# Reshaping a minibinder against a YqcC family protein

The binder covered a mixed surface on its target, a YqcC family protein from Gammaproteobacteria. Aromatic and methionine side chains lay along the target's helices, bordered by loops bearing prolines and acidic residues. The binder itself was a 65-residue protein with three helices.

Target sequence: MTSTTPDRLYIAIAAELLDIRAEMSALQLWQSEAPCEEALASHAPFCVDTLEFTQWVQFVFLVRMHKVIEQRQPLPQSCDIAPMAEEYFKQHGGAGNALINSLRRVDDLISGRADAALKRAPLSS

Starting binder: QKKKKKKMRKKALKQLKELLKHIEEKAKKGASPERVRFLFRIYIRFLMLFLKNPEAAEEFIEFFQ

The two are predicted to dock like this:
């Protein structure tokens, strides 16, 4: 466990990242143009001074996660993005629920809370 | 191990200070109550993580920086 994440965890996370992109597109939040390099290089946590939350998801979170999966880099011990999405979408009725749920599943997978779901397929491992 | 832990705690505290500074700046510029509440929610979540496990707090923030 010290240096190797199982392939099924990377695969599960990758599936959620595809859903996140699709859900952002359905909400018309997927941008064709990236923010400028200075905005992306913000020193503030989550680029709160230069980016909207959804821009941070698209251009920082998804970019980093795809690279981590592609290069089999270690995942962090914990991830807590879903509560930020919950707060961001409070003023949008229920429109963001699918995106919030996908982010919650990524949080659970990274933080080790999804082990029961992965263990439910013991026949395949 | 102690030295790495002390460095991560310092970095996490610096990030907490910067986040609070940005919240103050947004409020001074007339940001909506909803925007300020969103930023405070992020601040509180990060602070609570830091209090429980400062290494995890810094790792989480640094991972996406």
């Amino acid at each position: 466990m010290t240096s190797t994440t199982p392939d099924r965890l990377y695969i599960a996370i990758a599936a959620e990242l595809l859903d996140i992109r699709a859900e952002m597109s359905a909400l018309q939040l997927w941008q064709s143009e990236a923010p400028c390099e200075e905005a992306l290089a913000s020193h503030a946590p989550f680029c709160v001074d230069t980016l909207e939350f959804t821009q941070w998801v698209q251009f920082v979170f998804l970019v980093r996660m795809h690279k981590v999966i592609e290069q089999r880099q270690p995942l962090p011990q914990s991830c807590d993005i879903a509560p930020m999405a919950e707060e961001y979408f409070k003023q949008h009725g229920g429109a963001g629920n699918a995106l919030i749920n996908s982010l919650r599943r990524v949080d659970d997978l990274i933080s080790g809370r999804a082990d029961a779901a992965l263990k439910r397929a013991p026949l395949s491992s | 191990q102690k030295k790495k832990k002390k460095k991560m705690r310092k970095k996490a505290l610096k990030q907490l200070k910067e986040l609070l500074k940005h919240i103050e700046e947004k409020a001074k510029k007339g940001a909506s109550p909803e925007r300020v509440r969103f930023l405070f929610r992020i601040y509180i979540r990060f602070l609570m993580l830091f209090l429980k496990n400062p290494e995890a707090a810094e790792e989480f923030i640094e991972f996406f920086q």

All structures and binding outcomes here were computed, not measured. Each trial mutated the best design so far and was compared with it.

## Trial 1: R35->K and R41->K

With R35->K and R41->K applied to the binder's second helix, predicted binding went up. K35 kept the salt bridge to target E52. K41 still lay against target E87, but gave up the arginine's salt bridge to E86 and its closeness to the positively charged K90. Easing that repulsion may have helped, though neither mutation was tested alone. Both were carried forward.

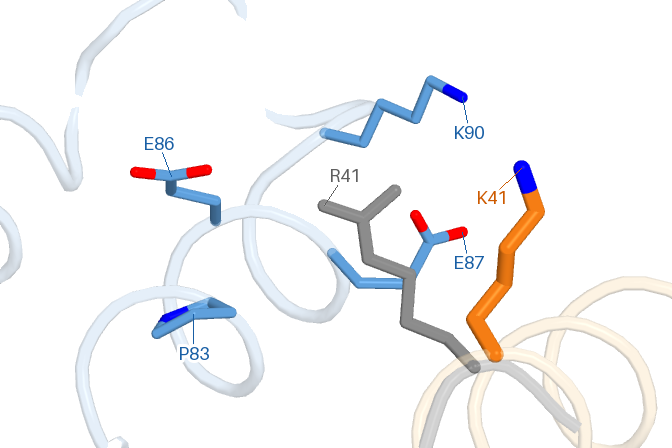
R41->K near target P83, E86, E87 and K90, with the old side chain in gray, the new one in orange and target residues in blue. Throughout, dashed lines are the polar contacts of just the one model drawn; the text goes by what most predictions agree on, which may be fewer bonds.

## Trial 2: I42->V

With I42->V, the best design so far was predicted to remain the better binder. In this comparison, the second-helix isoleucine rested on target M84, while the smaller valine also reached target F46 and V48. Elsewhere, binder Q15, H22 and F60 lost touch with target P45, A44 and D80, respectively. Those shifts may have outweighed the local gains.

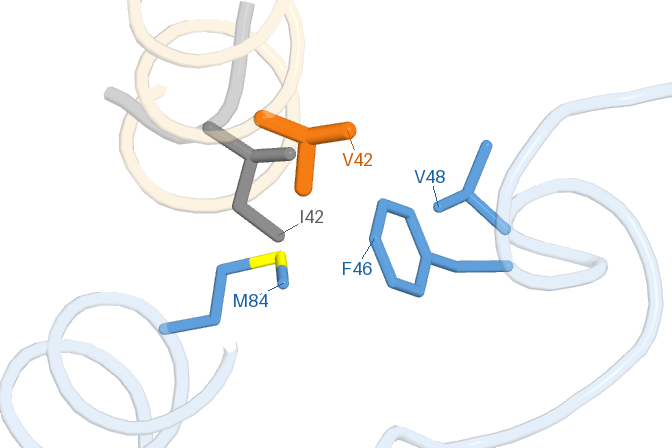
I42->V beside target F46, V48 and M84.

## Trial 3: F60->M

F60->M yielded a binder expected to grip the target less firmly than the best design so far. The phenylalanine, on the third helix, packed against target F46, C79, D80 and I81. Methionine held most of that site but lost I81. It is hydrophobic too, but a flexible chain probably filled the space less well than a broad, rigid ring.

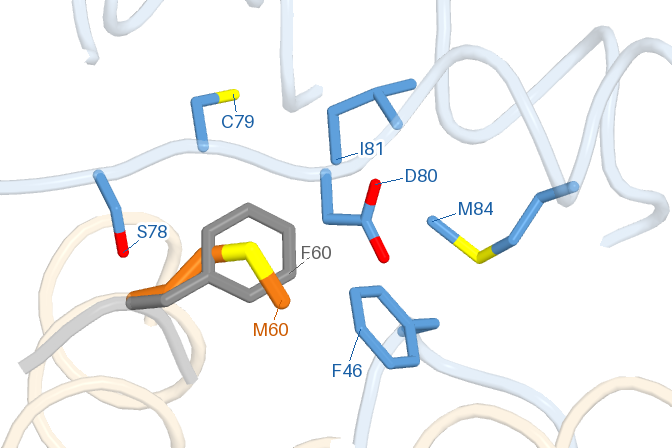
F60->M among target F46, S78, C79, D80, I81 and M84.

## Trial 4: F60->N

As a variant of the best design so far, F60->N was a far weaker binder in the predictions. Asparagine made a hydrogen bond to the backbone of target S78 but lost all of the ring's packing. Alongside the methionine result, this suggested that the site needed nonpolar bulk, which a small polar amide could not supply.

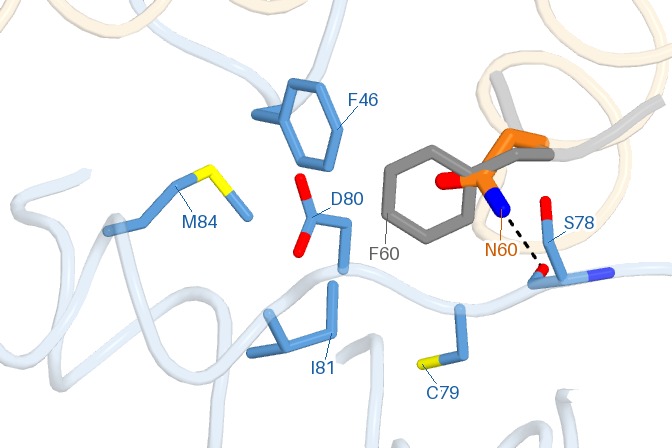
F60->N with target F46, S78, C79, D80, I81 and M84.

## Trial 5: F46->L

When F46->L was applied to the binder's second helix, predicted binding rose sharply. The binder's phenylalanine had touched target M84 and the target's own F46, and leucine kept only the latter. Nearby, binder K41 gained contact with target P83, and binder L49 with target S78. The smaller side chain may have let the helix settle more comfortably against the target. L46 was carried forward.

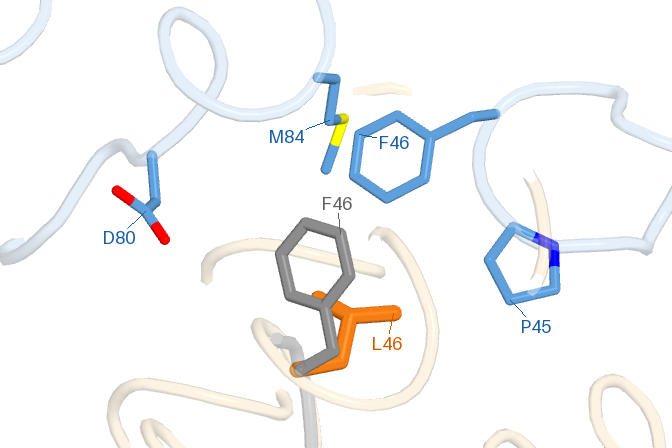
Binder F46->L near target P45, F46, D80 and M84.

## Trial 6: F63->Q

F63->Q left the best design so far as much the better binder, by prediction. On the third helix, F63 had spread across target R64, M65, V68 and P76, with a backbone hydrogen bond to R64. Glutamine retained only the P76 contact. A narrow polar side chain was probably a poor cover for this largely nonpolar patch.

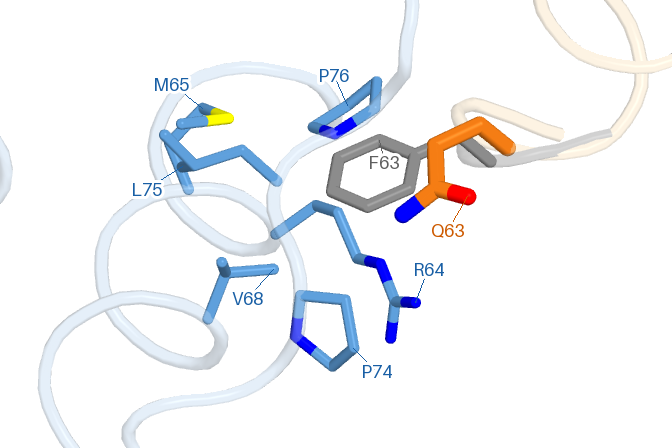
F63->Q beside target R64, M65, V68, P74, L75 and P76.

## Trial 7: I42->E and E59->P

Together, I42->E and E59->P yielded a binder with a far weaker predicted grip. I42 had rested on target F46 and M84, while E59, on the third helix, touched target P76 and hydrogen-bonded to Q77. The variant could not be placed on the target with confidence. Burying a charge is costly and proline disrupts helices, so either mutation could have been responsible.

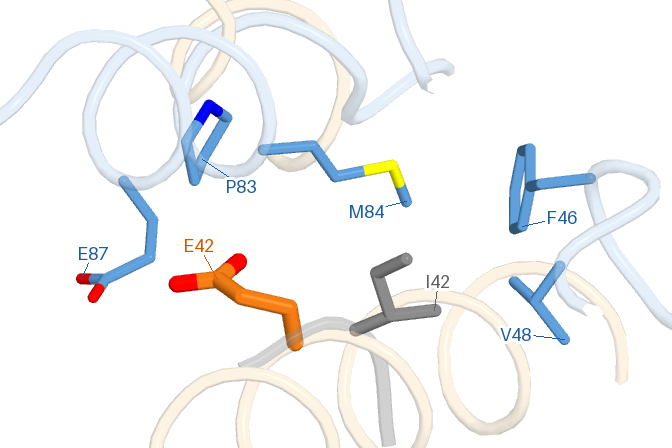
I42->E near target F46, V48, P83, M84 and E87, with the variant laid onto the earlier design's pose.

## Trial 8: L19->V and E59->L

The variant carrying L19->V and E59->L was modelled as a far weaker binder. On the first helix, V19 kept the leucine's contact with target V48 and added P45. L59 found no consistent partner, losing the glutamate's packing on target P76 and its hydrogen bonds to Q77. That loss was a plausible cause, although valine also favors helices less than leucine does, and the effects were not separated.

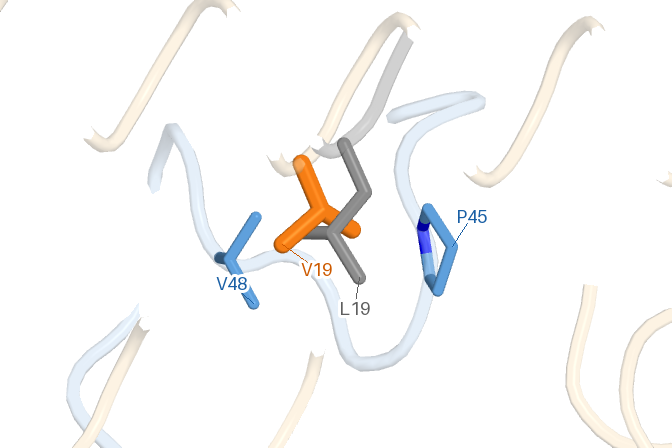
L19->V beside target P45 and V48.

## Trial 9: F64->N

With F64->N applied, predicted binding fell steeply. This third-helix ring had nestled among target W56, F61, R64, M65 and I81, and with asparagine there, no reliable binding arrangement emerged. Such aromatic and aliphatic surroundings suit a large hydrophobic side chain, so the mutation probably removed a main anchor.

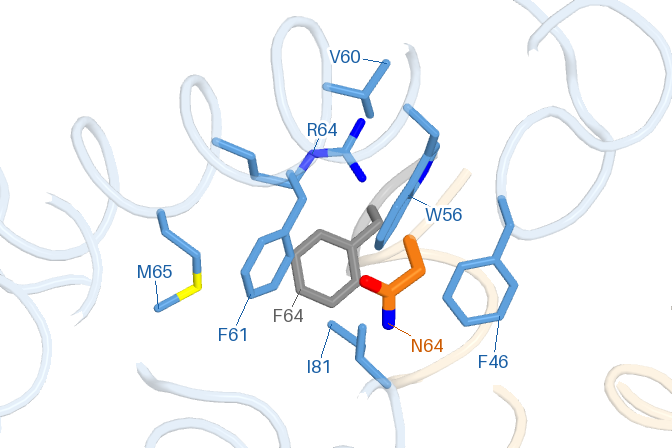
Binder F64->N among target F46, W56, V60, F61, R64, M65 and I81.

## Trial 10: Q15->L

Against Q15->L, the best design so far was predicted to be the better binder by a wide margin. The first-helix glutamine only grazed target H43 and P45, and leucine only grazed P45. Farther away, binder K41, L49 and I61 lost contact with target P83, S78 and P45, respectively, and K41 drew near the like-charged target K90. The faint contacts at position 15 did not explain so large a drop.

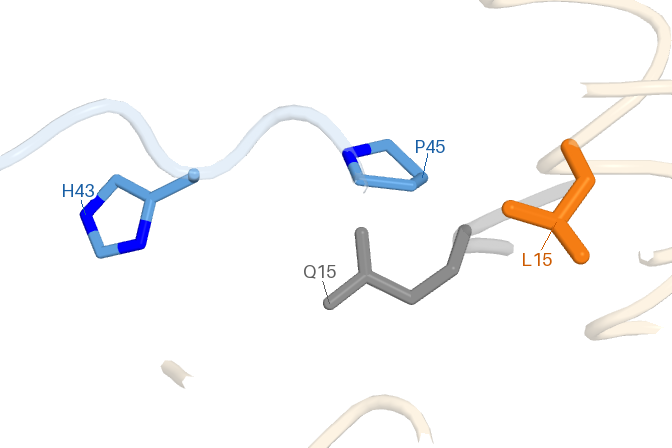
Q15->L near target H43 and P45.

## Trial 11: N53->K and Q65->K

N53->K and Q65->K, both outside the binder's helices, yielded a design expected to hold the target far less firmly. K53 lost the asparagine's faint touch on target Q77, while K65 preserved the hydrogen bond to the backbone of target H43. On the second helix, binder F38 lost target M84, K41 lost P83, and R45 lost its salt bridge to D80. The added positive charges may have shifted the fit, but neither could be singled out.

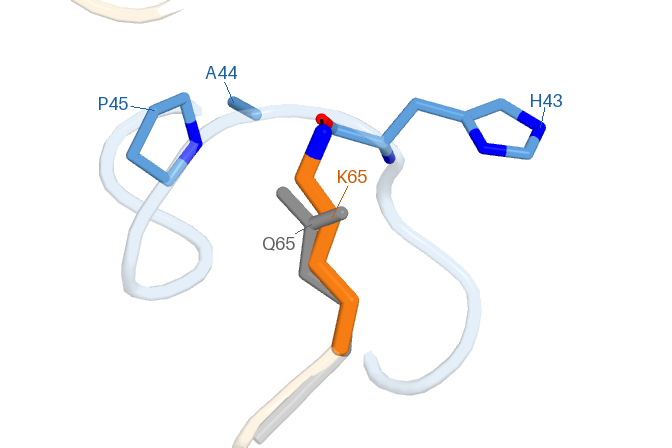
Q65->K beside target H43, A44 and P45.

## Trial 12: L46->I

As a variant of the best design so far, L46->I was a weaker predicted binder. Both isomers packed against target F46. With isoleucine, however, binder L49 moved from target S78 to D80, K41 lost target P83, and F63 lost target M65. Isoleucine branches closer to the backbone, which may have undone the fit that leucine allowed. Shape seemed to matter as well as size.

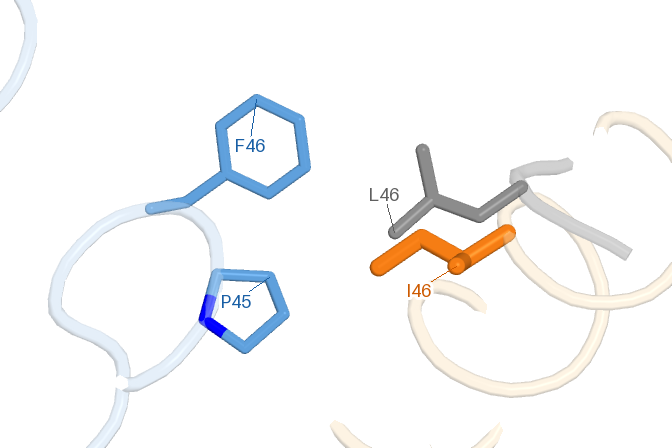
Binder L46->I next to target P45 and F46.

## Trial 13: E59->D and F60->V

When E59->D and F60->V were applied, computed binding dropped a long way. The shorter D59 still hydrogen-bonded to target Q77, but lost the bond to its backbone and the packing on P76. V60 only brushed target S78, abandoning the ring's site around F46 and I81. This agreed with the earlier losses at position 60, though the aspartate may have contributed.

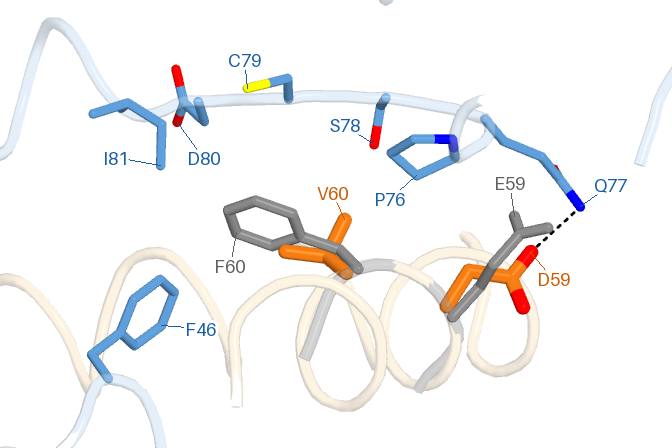
F60->V and E59->D with target F46, P76, Q77, S78, C79, D80 and I81.

## Trial 14: R45->V

With R45->V, the best design so far was outperformed in predicted binding. The second-helix arginine had formed a salt bridge with target D80 and touched P83. Valine gave up the bridge but packed against D80, P83 and M84. Exposed salt bridges often contribute little because water competes for both charges, so compact nonpolar packing may have been worth more here. V45 was carried forward.

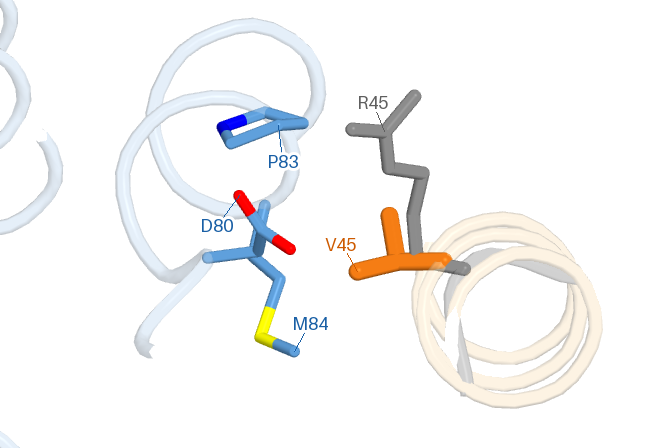
R45->V beside target D80, P83 and M84.

## Trial 15: F63->E

F63->E yielded a binder with a much looser predicted grip. The ring had covered target R64, M65, V68 and P76, and the glutamate variant could not be positioned with confidence. Although glutamate could in principle pair with R64, this result and the earlier glutamine both suggested that the patch needed hydrophobic cover.

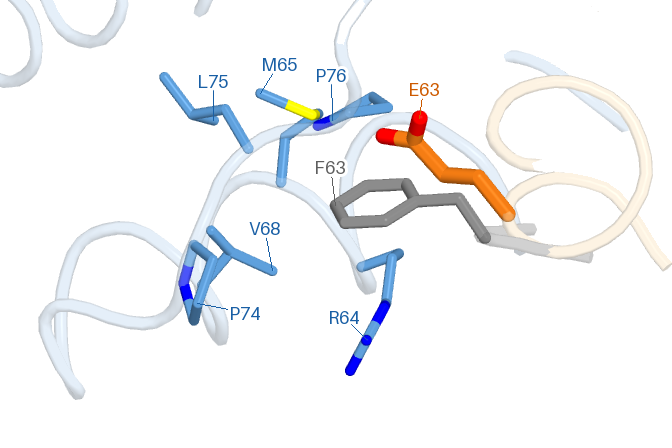
F63->E near target R64, M65, V68, P74, L75 and P76, with the variant laid onto the earlier design's pose.

## Trial 16: I42->V

As a variant of the best design so far, which now carried V45 and L46, I42->V was predicted to bind about equally well. Valine kept the contacts with target F46 and M84. Binder L46 gained target P45, while L19 and H22 lost some first-helix packing. The same mutation had been unfavorable in trial 2, so its cost apparently depended on its neighbors. I42 was retained.

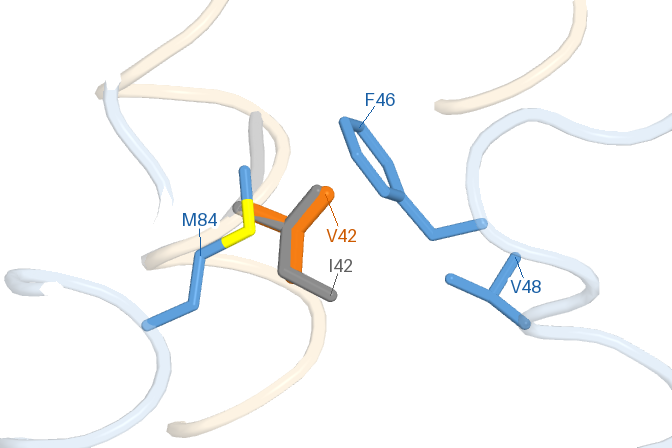
I42->V with target F46, V48 and M84.

## Trial 17: H22->Y

With H22->Y applied to the first helix, predicted binding stayed roughly flat. Tyrosine kept the histidine's contacts with target V48 and D49 but lost A44. Binder L19 also lost target V48, and the salt bridge from binder K35 to target E52 disappeared. This part of the interface seemed to accommodate either ring, and H22 stayed.

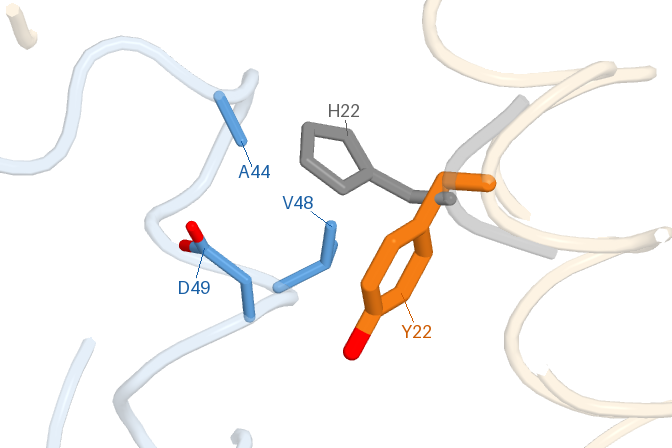
H22->Y beside target A44, V48 and D49.

## Trial 18: R37->A

The R37->A variant roughly matched the best design so far in predicted binding. The second-helix arginine only skimmed target E87 and Q91, and alanine still skimmed E87. Since removing most of the side chain changed so little, its charge probably added little to the interface. The mutation was not kept.

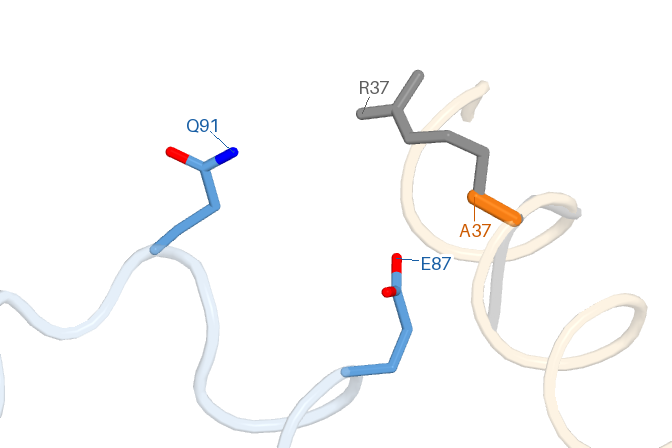
R37->A near target E87 and Q91.

## Trial 19: R37->A and I42->V

Combining R37->A and I42->V yielded a binder expected to grip about as firmly as the best design so far. A37 again just brushed target E87, while V42 touched target V48 as well as F46 and M84. The gains and losses elsewhere repeated those of trial 16. Each mutation had been neutral alone on this design, and the pair was not carried forward.

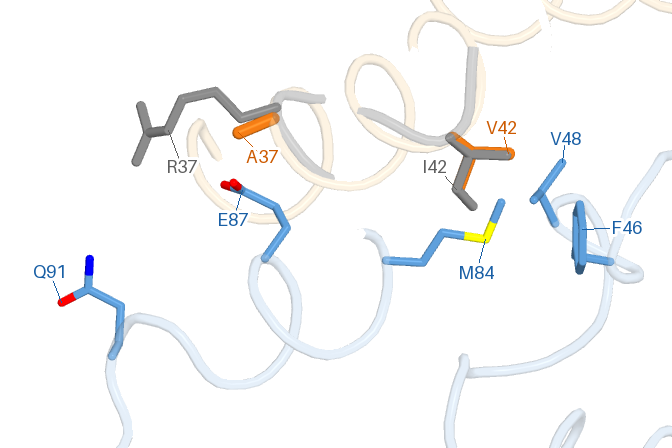
I42->V and R37->A with target F46, V48, M84, E87 and Q91.

## What this target wants from a binder

The best design overall came from trial 14. It carried R35->K, R41->K, R45->V and F46->L, and was predicted to bind far better than the starting design, with a confidently modelled interface.

Final binder: QKKKKKKMRKKALKQLKELLKHIEEKAKKGASPEKVRFLFKIYIVLLMLFLKNPEAAEEFIEFFQ

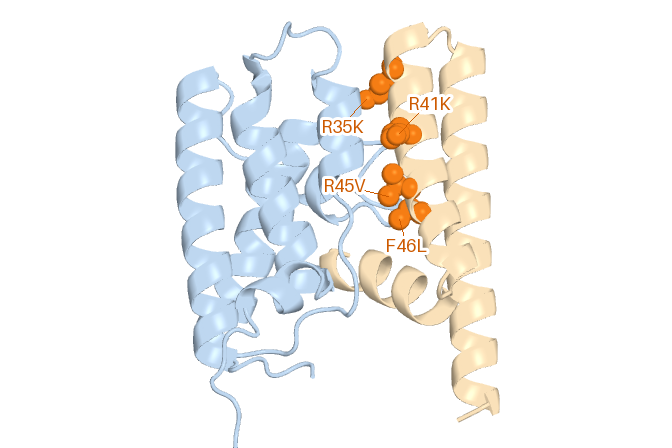
The whole final complex, with the target in pale blue, the binder in pale orange and side chains that differ from the start as orange spheres.

The predictions favored large hydrophobic rings on the binder's third helix: F60 against target F46 and I81, F63 across V68 and P76, and F64 against W56, F61 and M65. Polar replacements were very costly at each position, and even methionine fell short at 60.

On the second helix, they favored compact nonpolar side chains: leucine over phenylalanine or isoleucine at 46, and valine over arginine at 45, facing target P83 and M84. Isoleucine at 42 was the safer choice, with valine matching it only in the later design. Binder F38 lay against target F53, M84 and Y88, but was never varied.

Around the edge, lysines at binder positions 35 and 41 were favored as a pair, while 22 tolerated tyrosine and 37 tolerated alanine. E59, hydrogen-bonded to target Q77, looked worth keeping, although it was only ever changed alongside another residue. The predictions also argued against leucine at 15 and paired lysines at 53 and 65, and above all against trading the third helix's aromatic packing for polar or charged groups.